# Designing a minibinder against a HicB family antitoxin

The target was a HicB family antitoxin from a type II toxin-antitoxin system of Actinomycetota.

Target sequence: MKDYLVIYEQAEDGGWGAHSPDVEGVYALGRTREEVEARMVEALSAHLDHLRERGEPVPEPHTEAGRVAA

Starting binder: MSFMELLKEVLSEFPGIKPLFDEIIEEAENQKIGSDEEASDEVIIEFGNFLIKKYKDTSEGLFAKVLKRVLLKRANQ

All structures and binding effects described here were predicted by computation, not measured.

## Helix 4 and the loop after helix 1

Trial 1 examined V66H, and the result was a large predicted gain in binding over the starting design. On binder helix 4, valine had touched only target Y27, whereas histidine also reached target H19. Binder L62 gained contact with target Q10, and binder F63 a backbone hydrogen bond to target Y27. A small, polar ring probably suited the two target rings. This variant became the template, the best design so far and the base for further mutations.

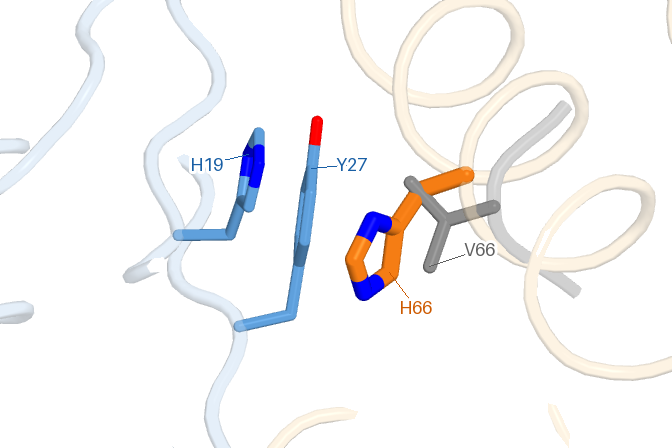
V66H beside target H19 and Y27, with the old side chain gray, the new one orange and target residues blue. The close-ups each come from a single predicted structure, whose polar contacts are dashed; the text goes by what most predictions agree on, which may be fewer bonds.

In trial 2, I17F + F63W appeared highly detrimental to predicted binding. In the binder's loop, F17 pressed against target Y27, A28 and L29, where isoleucine had made only glancing contact. Binder W63 stayed against target Y27 but lost the backbone hydrogen bond. Two enlarged side chains may have crowded this patch.

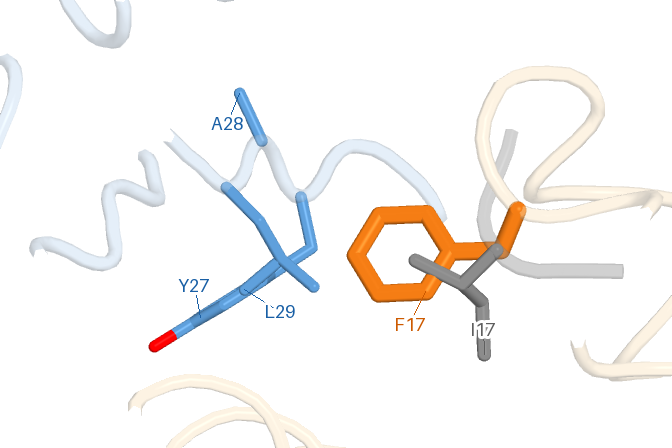
I17F with target Y27, A28 and L29.

In trial 3, E13T + F14K was predicted to perform on par with the template, which was retained. Binder F14 had covered target G25, V26 and Y27; lysine kept only G25, and T13 lost glutamate's faint contact with that glycine. Binder I17 settled against target Y27, perhaps compensating for the missing ring.

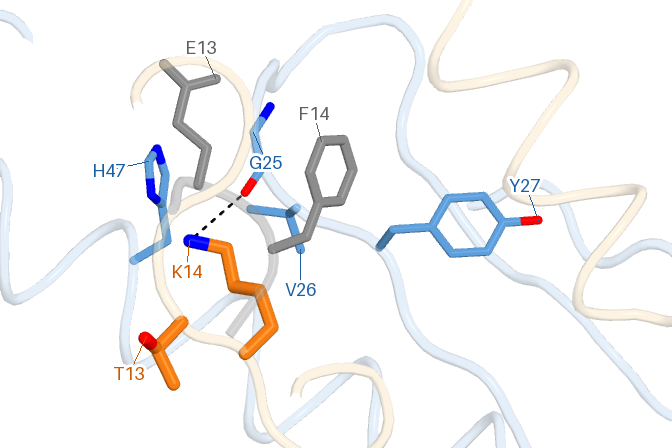
E13T + F14K near target G25, V26 and Y27, with the old binder laid onto the new pose.

Trial 4 tested F14M + S59L + L62K, and the result was a large loss in predicted binding. The mutations removed the loop's aromatic ring, enlarged a serine lying against target G15 and W16, and put a charge where leucine had met target E9, Q10 and A11. The variant could not be placed reliably on the target, so no new contacts could explain the loss.

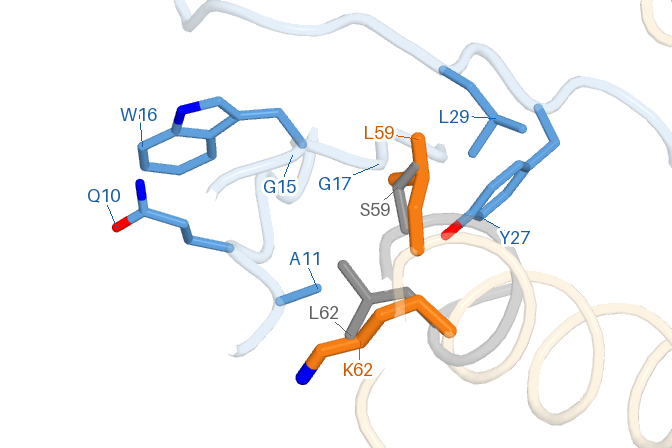
S59L + L62K with target Q10, A11, G15 and W16.

In trial 5, F14R appeared detrimental to predicted binding. Arginine touched target G25 but not V26 or Y27, and binder F63 lost its backbone hydrogen bond. A flexible, charged chain probably covered this target loop less well than a ring, although lysine had been tolerated alongside E13T.

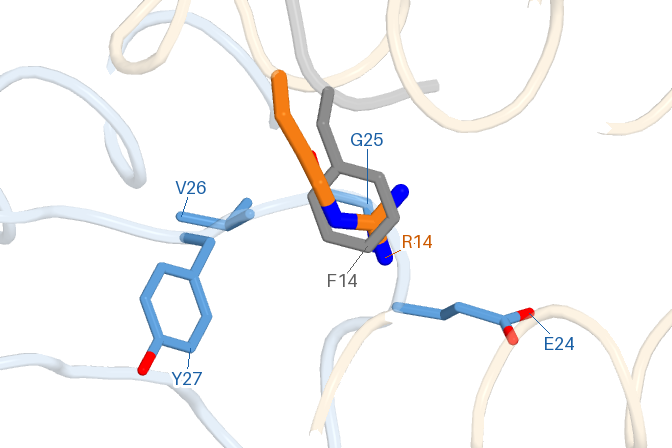
F14R with target G25, V26 and Y27.

## Helix 4 and the loop leading into it

In trial 6, D57G + T58S + R69K performed on par with the template in the predictions and was set aside. Glycine kept the backbone-to-backbone hydrogen bonds with target E12 and D13, which need no side chain. Removing aspartate eliminated both a like-charge pairing and a side-chain contact with target E12, effects that may have cancelled. Binder S58 only grazed target A11 and D13, and position 69 made no lasting contact either way.

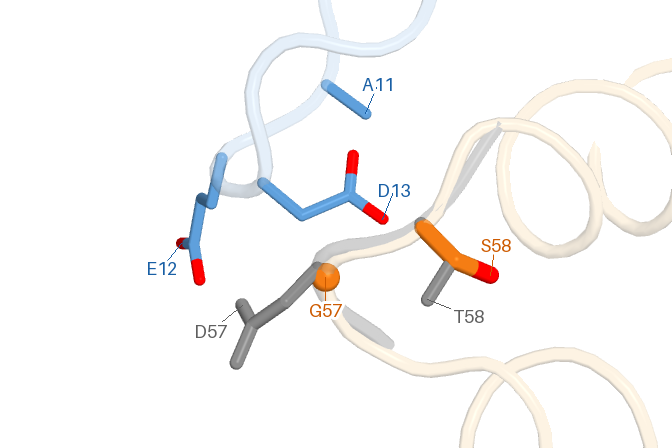
D57G + T58S with target A11, E12 and D13.

Trial 7 examined L62F, and predicted binding fell below the template's. Phenylalanine lay against target E9, Q10 and A11 just as leucine had, while binder F63 lost its backbone hydrogen bond. The rigid ring reached no new partner and may have fitted this strand less comfortably.

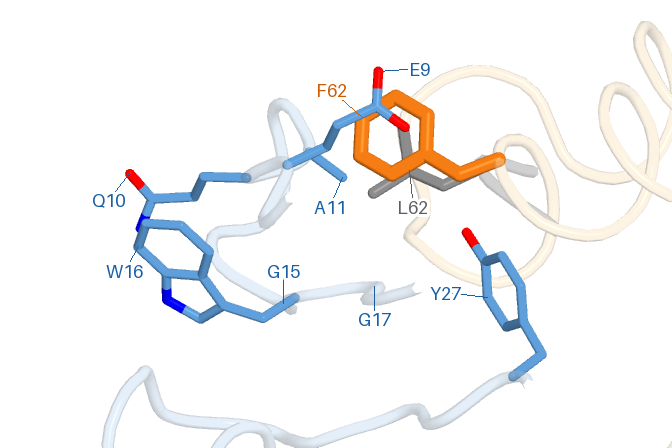
L62F against target E9, Q10 and A11.

In trial 8, D57G + T58S appeared inconsequential for predicted binding and was not kept. The backbone bonds to target E12 and D13 again survived. Binder K65 gained a salt bridge with target E9, while binder F63 lost its hydrogen bond, suggesting that the latter was not essential.

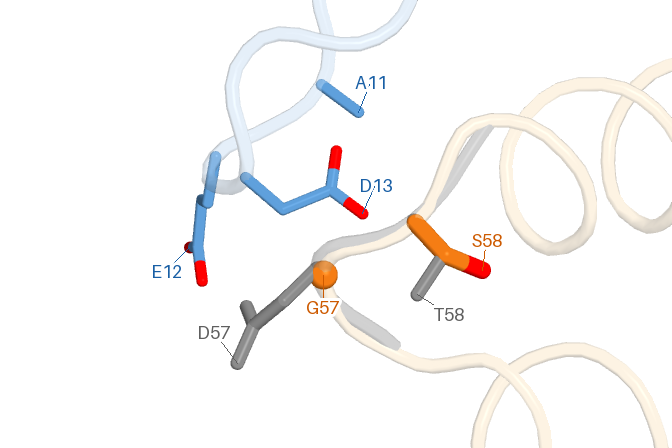
D57G + T58S beside target A11, E12 and D13.

In trial 9, D57H + T58Y + H66Y was predicted to perform far worse than the template. Binder H57 lost the backbone bonds to target E12 and D13, although binder Y58 still touched D13. Tyrosine at 66 kept target Y27 but lost H19. Contacts with target Q10, W16 and V26 also disappeared, so the larger rings may together have shifted the binder.

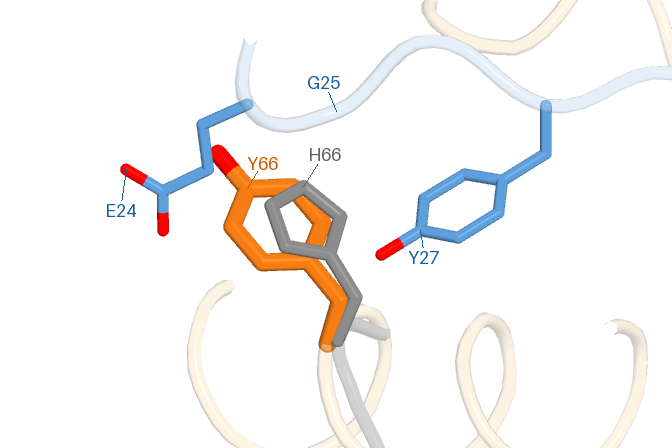
H66Y near target E24, G25 and Y27, with the old binder laid onto the new pose.

## The binder's two contact loops

Trial 10 tested F14Y + D57G, and the result was a predicted gain in binding. Tyrosine preserved the aromatic cover of target G25, V26 and Y27 while adding a polar hydroxyl. Glycine kept its backbone bonds without placing a negative charge by target E12. As in trial 8, binder K65 paired with target E9 and binder F63 lost its hydrogen bond. Earlier neutral results with D57G hinted at a role for tyrosine, but neither mutation was tested alone. Both entered the template.

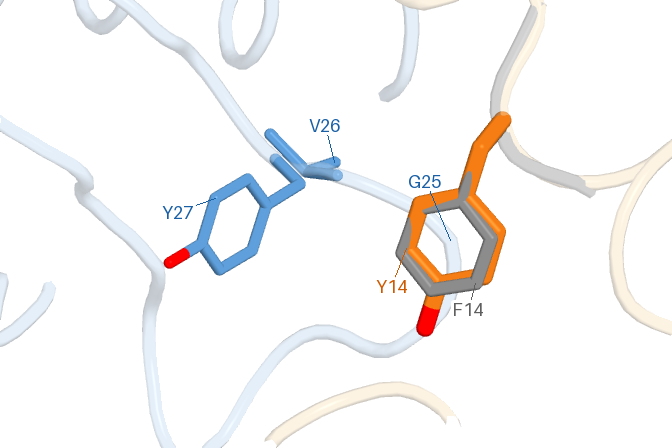
F14Y against target G25, V26 and Y27.

In trial 11, P15K + G16A appeared beneficial to predicted binding and was carried forward. Position 15 had no stable target contact before or after, while alanine brushed target Y27 and A43. Binder E60 also came against target L29. Proline restricts a backbone and glycine frees it, so replacing both may have helped by reshaping the loop.

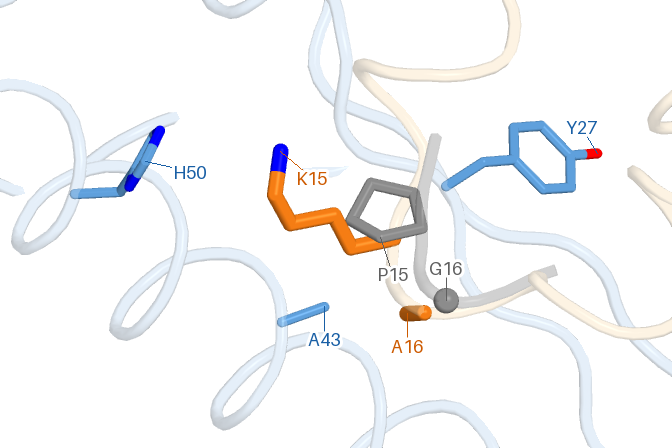
P15K + G16A near target Y27, A43 and H50.

## Around target E24, Y27 and L29

In trial 12, L20I + R74G was predicted to bind less well than the template. Isoleucine lost leucine's light contact with target L29, and glycine removed a salt bridge to target E24, although binder I17 gained contact with target Y27. Either loss could have mattered, as could glycine's tendency to loosen a helix.

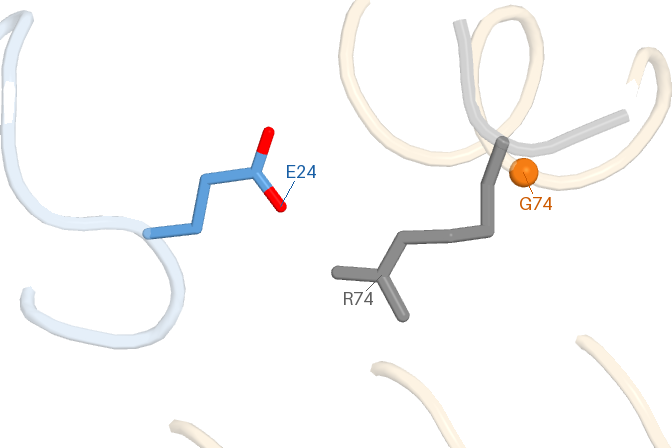
R74G opposite target E24.

Trial 13 examined E13Q + I17L + F50Y, and the prediction was parity, leaving the template unchanged. Binder Q13 rested more firmly on target G25, and leucine at 17 reached target Y27 as well as L29. Position 50, in helix 3, had no lasting target contact. Added contact thus brought no net benefit in this combination.

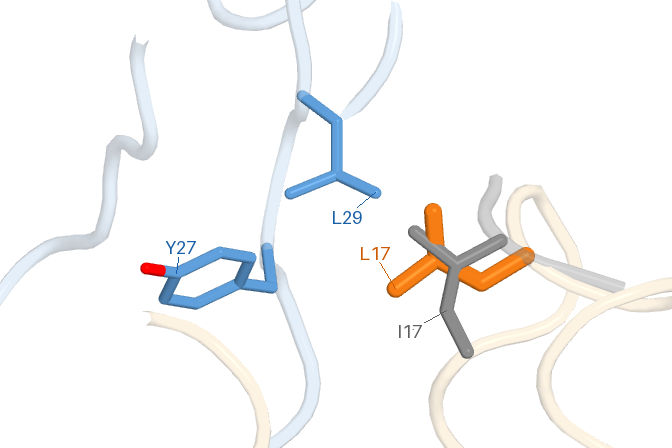
I17L with target Y27 and L29.

In trial 14, E13R + K15I + H66L appeared strongly detrimental to predicted binding. Leucine still touched target H19 and Y27, binder R13 skimmed target E24 and G25, and position 15 remained without a partner. Binder S59 lost target G15, while binder F63 regained its hydrogen bond. These contacts explained little; histidine's polar ring may have been missed, but its removal was not isolated.

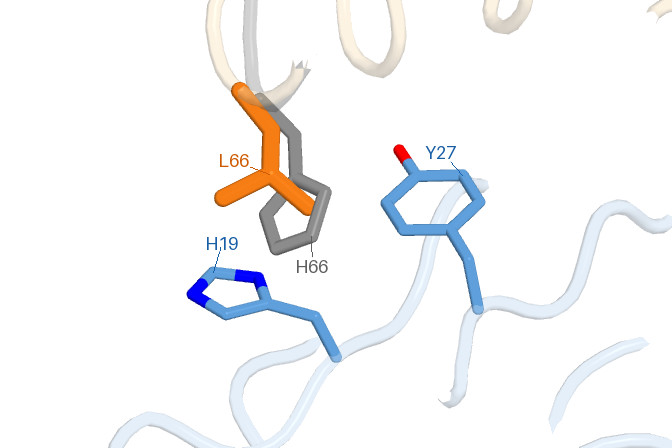
H66L with target H19 and Y27.

## Helix 4 and neighbouring segments

In trial 15, I45T + S59K was predicted to match the template and was not adopted. Lysine kept target G15, exchanged target W16 for L29 and G30, and made a backbone hydrogen bond to target D13. Binder L62 picked up target W16, but binder T58 lost target D13, and binder E60 left target L29 and sat near the like-charged D13. Gains and losses perhaps balanced, with position 45 making no steady contact.

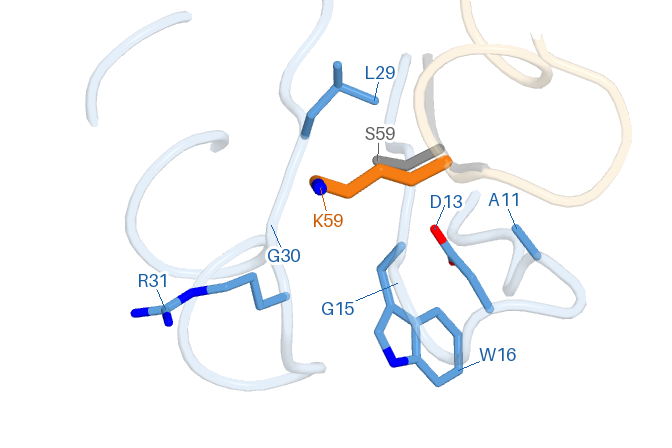
S59K among target D13, G15, W16, L29 and G30.

Trial 16 tested L20I + S59K, and the result was a predicted loss in binding. The contacts around lysine rearranged as in trial 15, and binder position 20 again lost its faint touch on target L29. Together with trial 12, this cast suspicion on L20I, whose branching near the backbone may have suited helix 2 poorly, though it was never tested alone.

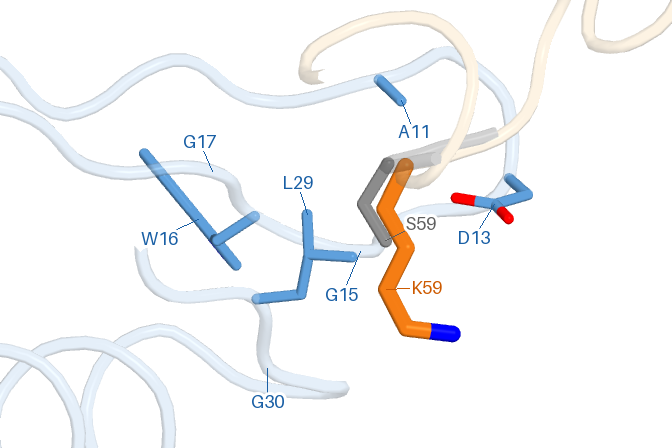
S59K near target D13, G15, W16, L29 and G30.

In trial 17, H66W appeared detrimental to predicted binding. Tryptophan met target H19 and Y27 just as histidine had, so the contacts did not explain the drop. Since variants with valine, tyrosine and leucine had also fared worse, the site probably favored histidine's combination of size and polarity.

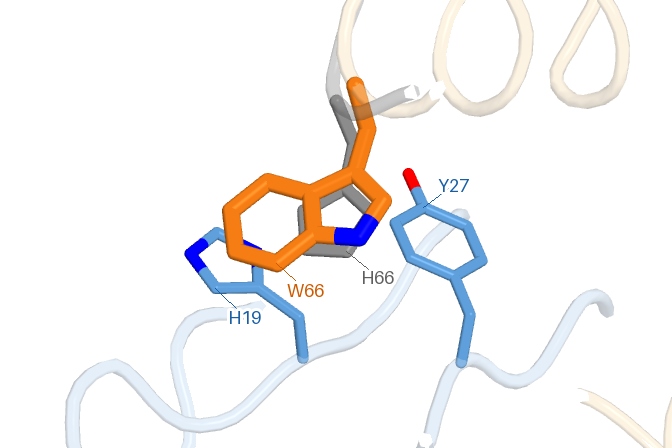
H66W with target H19 and Y27.

In trial 18, I17L + F21V + T58S was predicted to outperform the template and replaced it. Binder L17 spanned target Y27 and L29, binder E13 settled on target G25, and binder S58 lightly touched target A11 and D13. Position 21 made no stable target contact, so any effect was presumably indirect. I17L and T58S had each appeared in neutral variants, and the gain could be credited only to the combination.

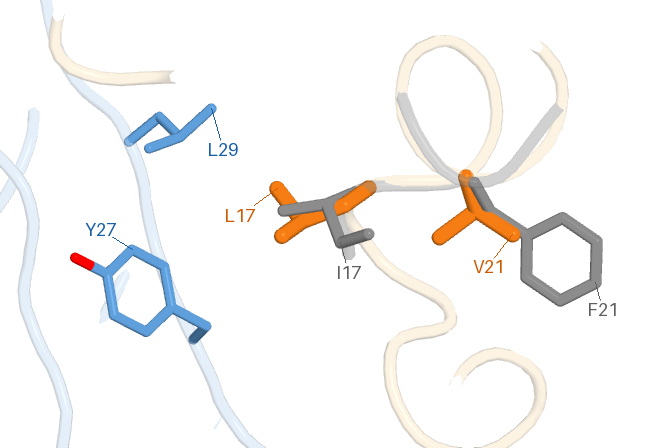
I17L + F21V with target Y27 and L29.

## The whole interface

The best design overall came from trial 18 and was predicted to bind far better than the start, with a confidently modelled interface. It carried F14Y + P15K + G16A + I17L + F21V + D57G + T58S + V66H.

Final binder: MSFMELLKEVLSEYKALKPLVDEIIEEAENQKIGSDEEASDEVIIEFGNFLIKKYKGSSEGLFAKHLKRVLLKRANQ

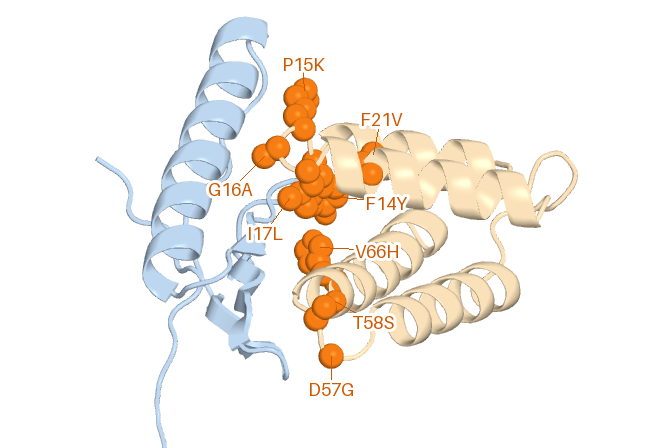
The final complex, with the target pale blue, the binder pale orange and side chains that differ from the start as orange spheres.

The predictions favored a binder that surrounded target Y27. The clearest preference was histidine at binder position 66, reaching target H19 as well. It was accompanied by an aromatic ring at 14 over target G25 to Y27, leucine at 17 against target Y27 and L29, and phenylalanine at 63.

Around that centre, the favored design had leucine at 62 on the target strand, serine at 59 by target G15 and W16, and glycine at 57 bonding through its backbone to target E12 and D13. Binder K73 and R74 supplied positive charge opposite target E24.

The predictions argued against the single mutations F14R, L62F and H66W. Less certainly, because the evidence came from combinations, they disfavored L20I, removing binder R74, and adding bulky rings at 17 and 63 or at 57 and 58.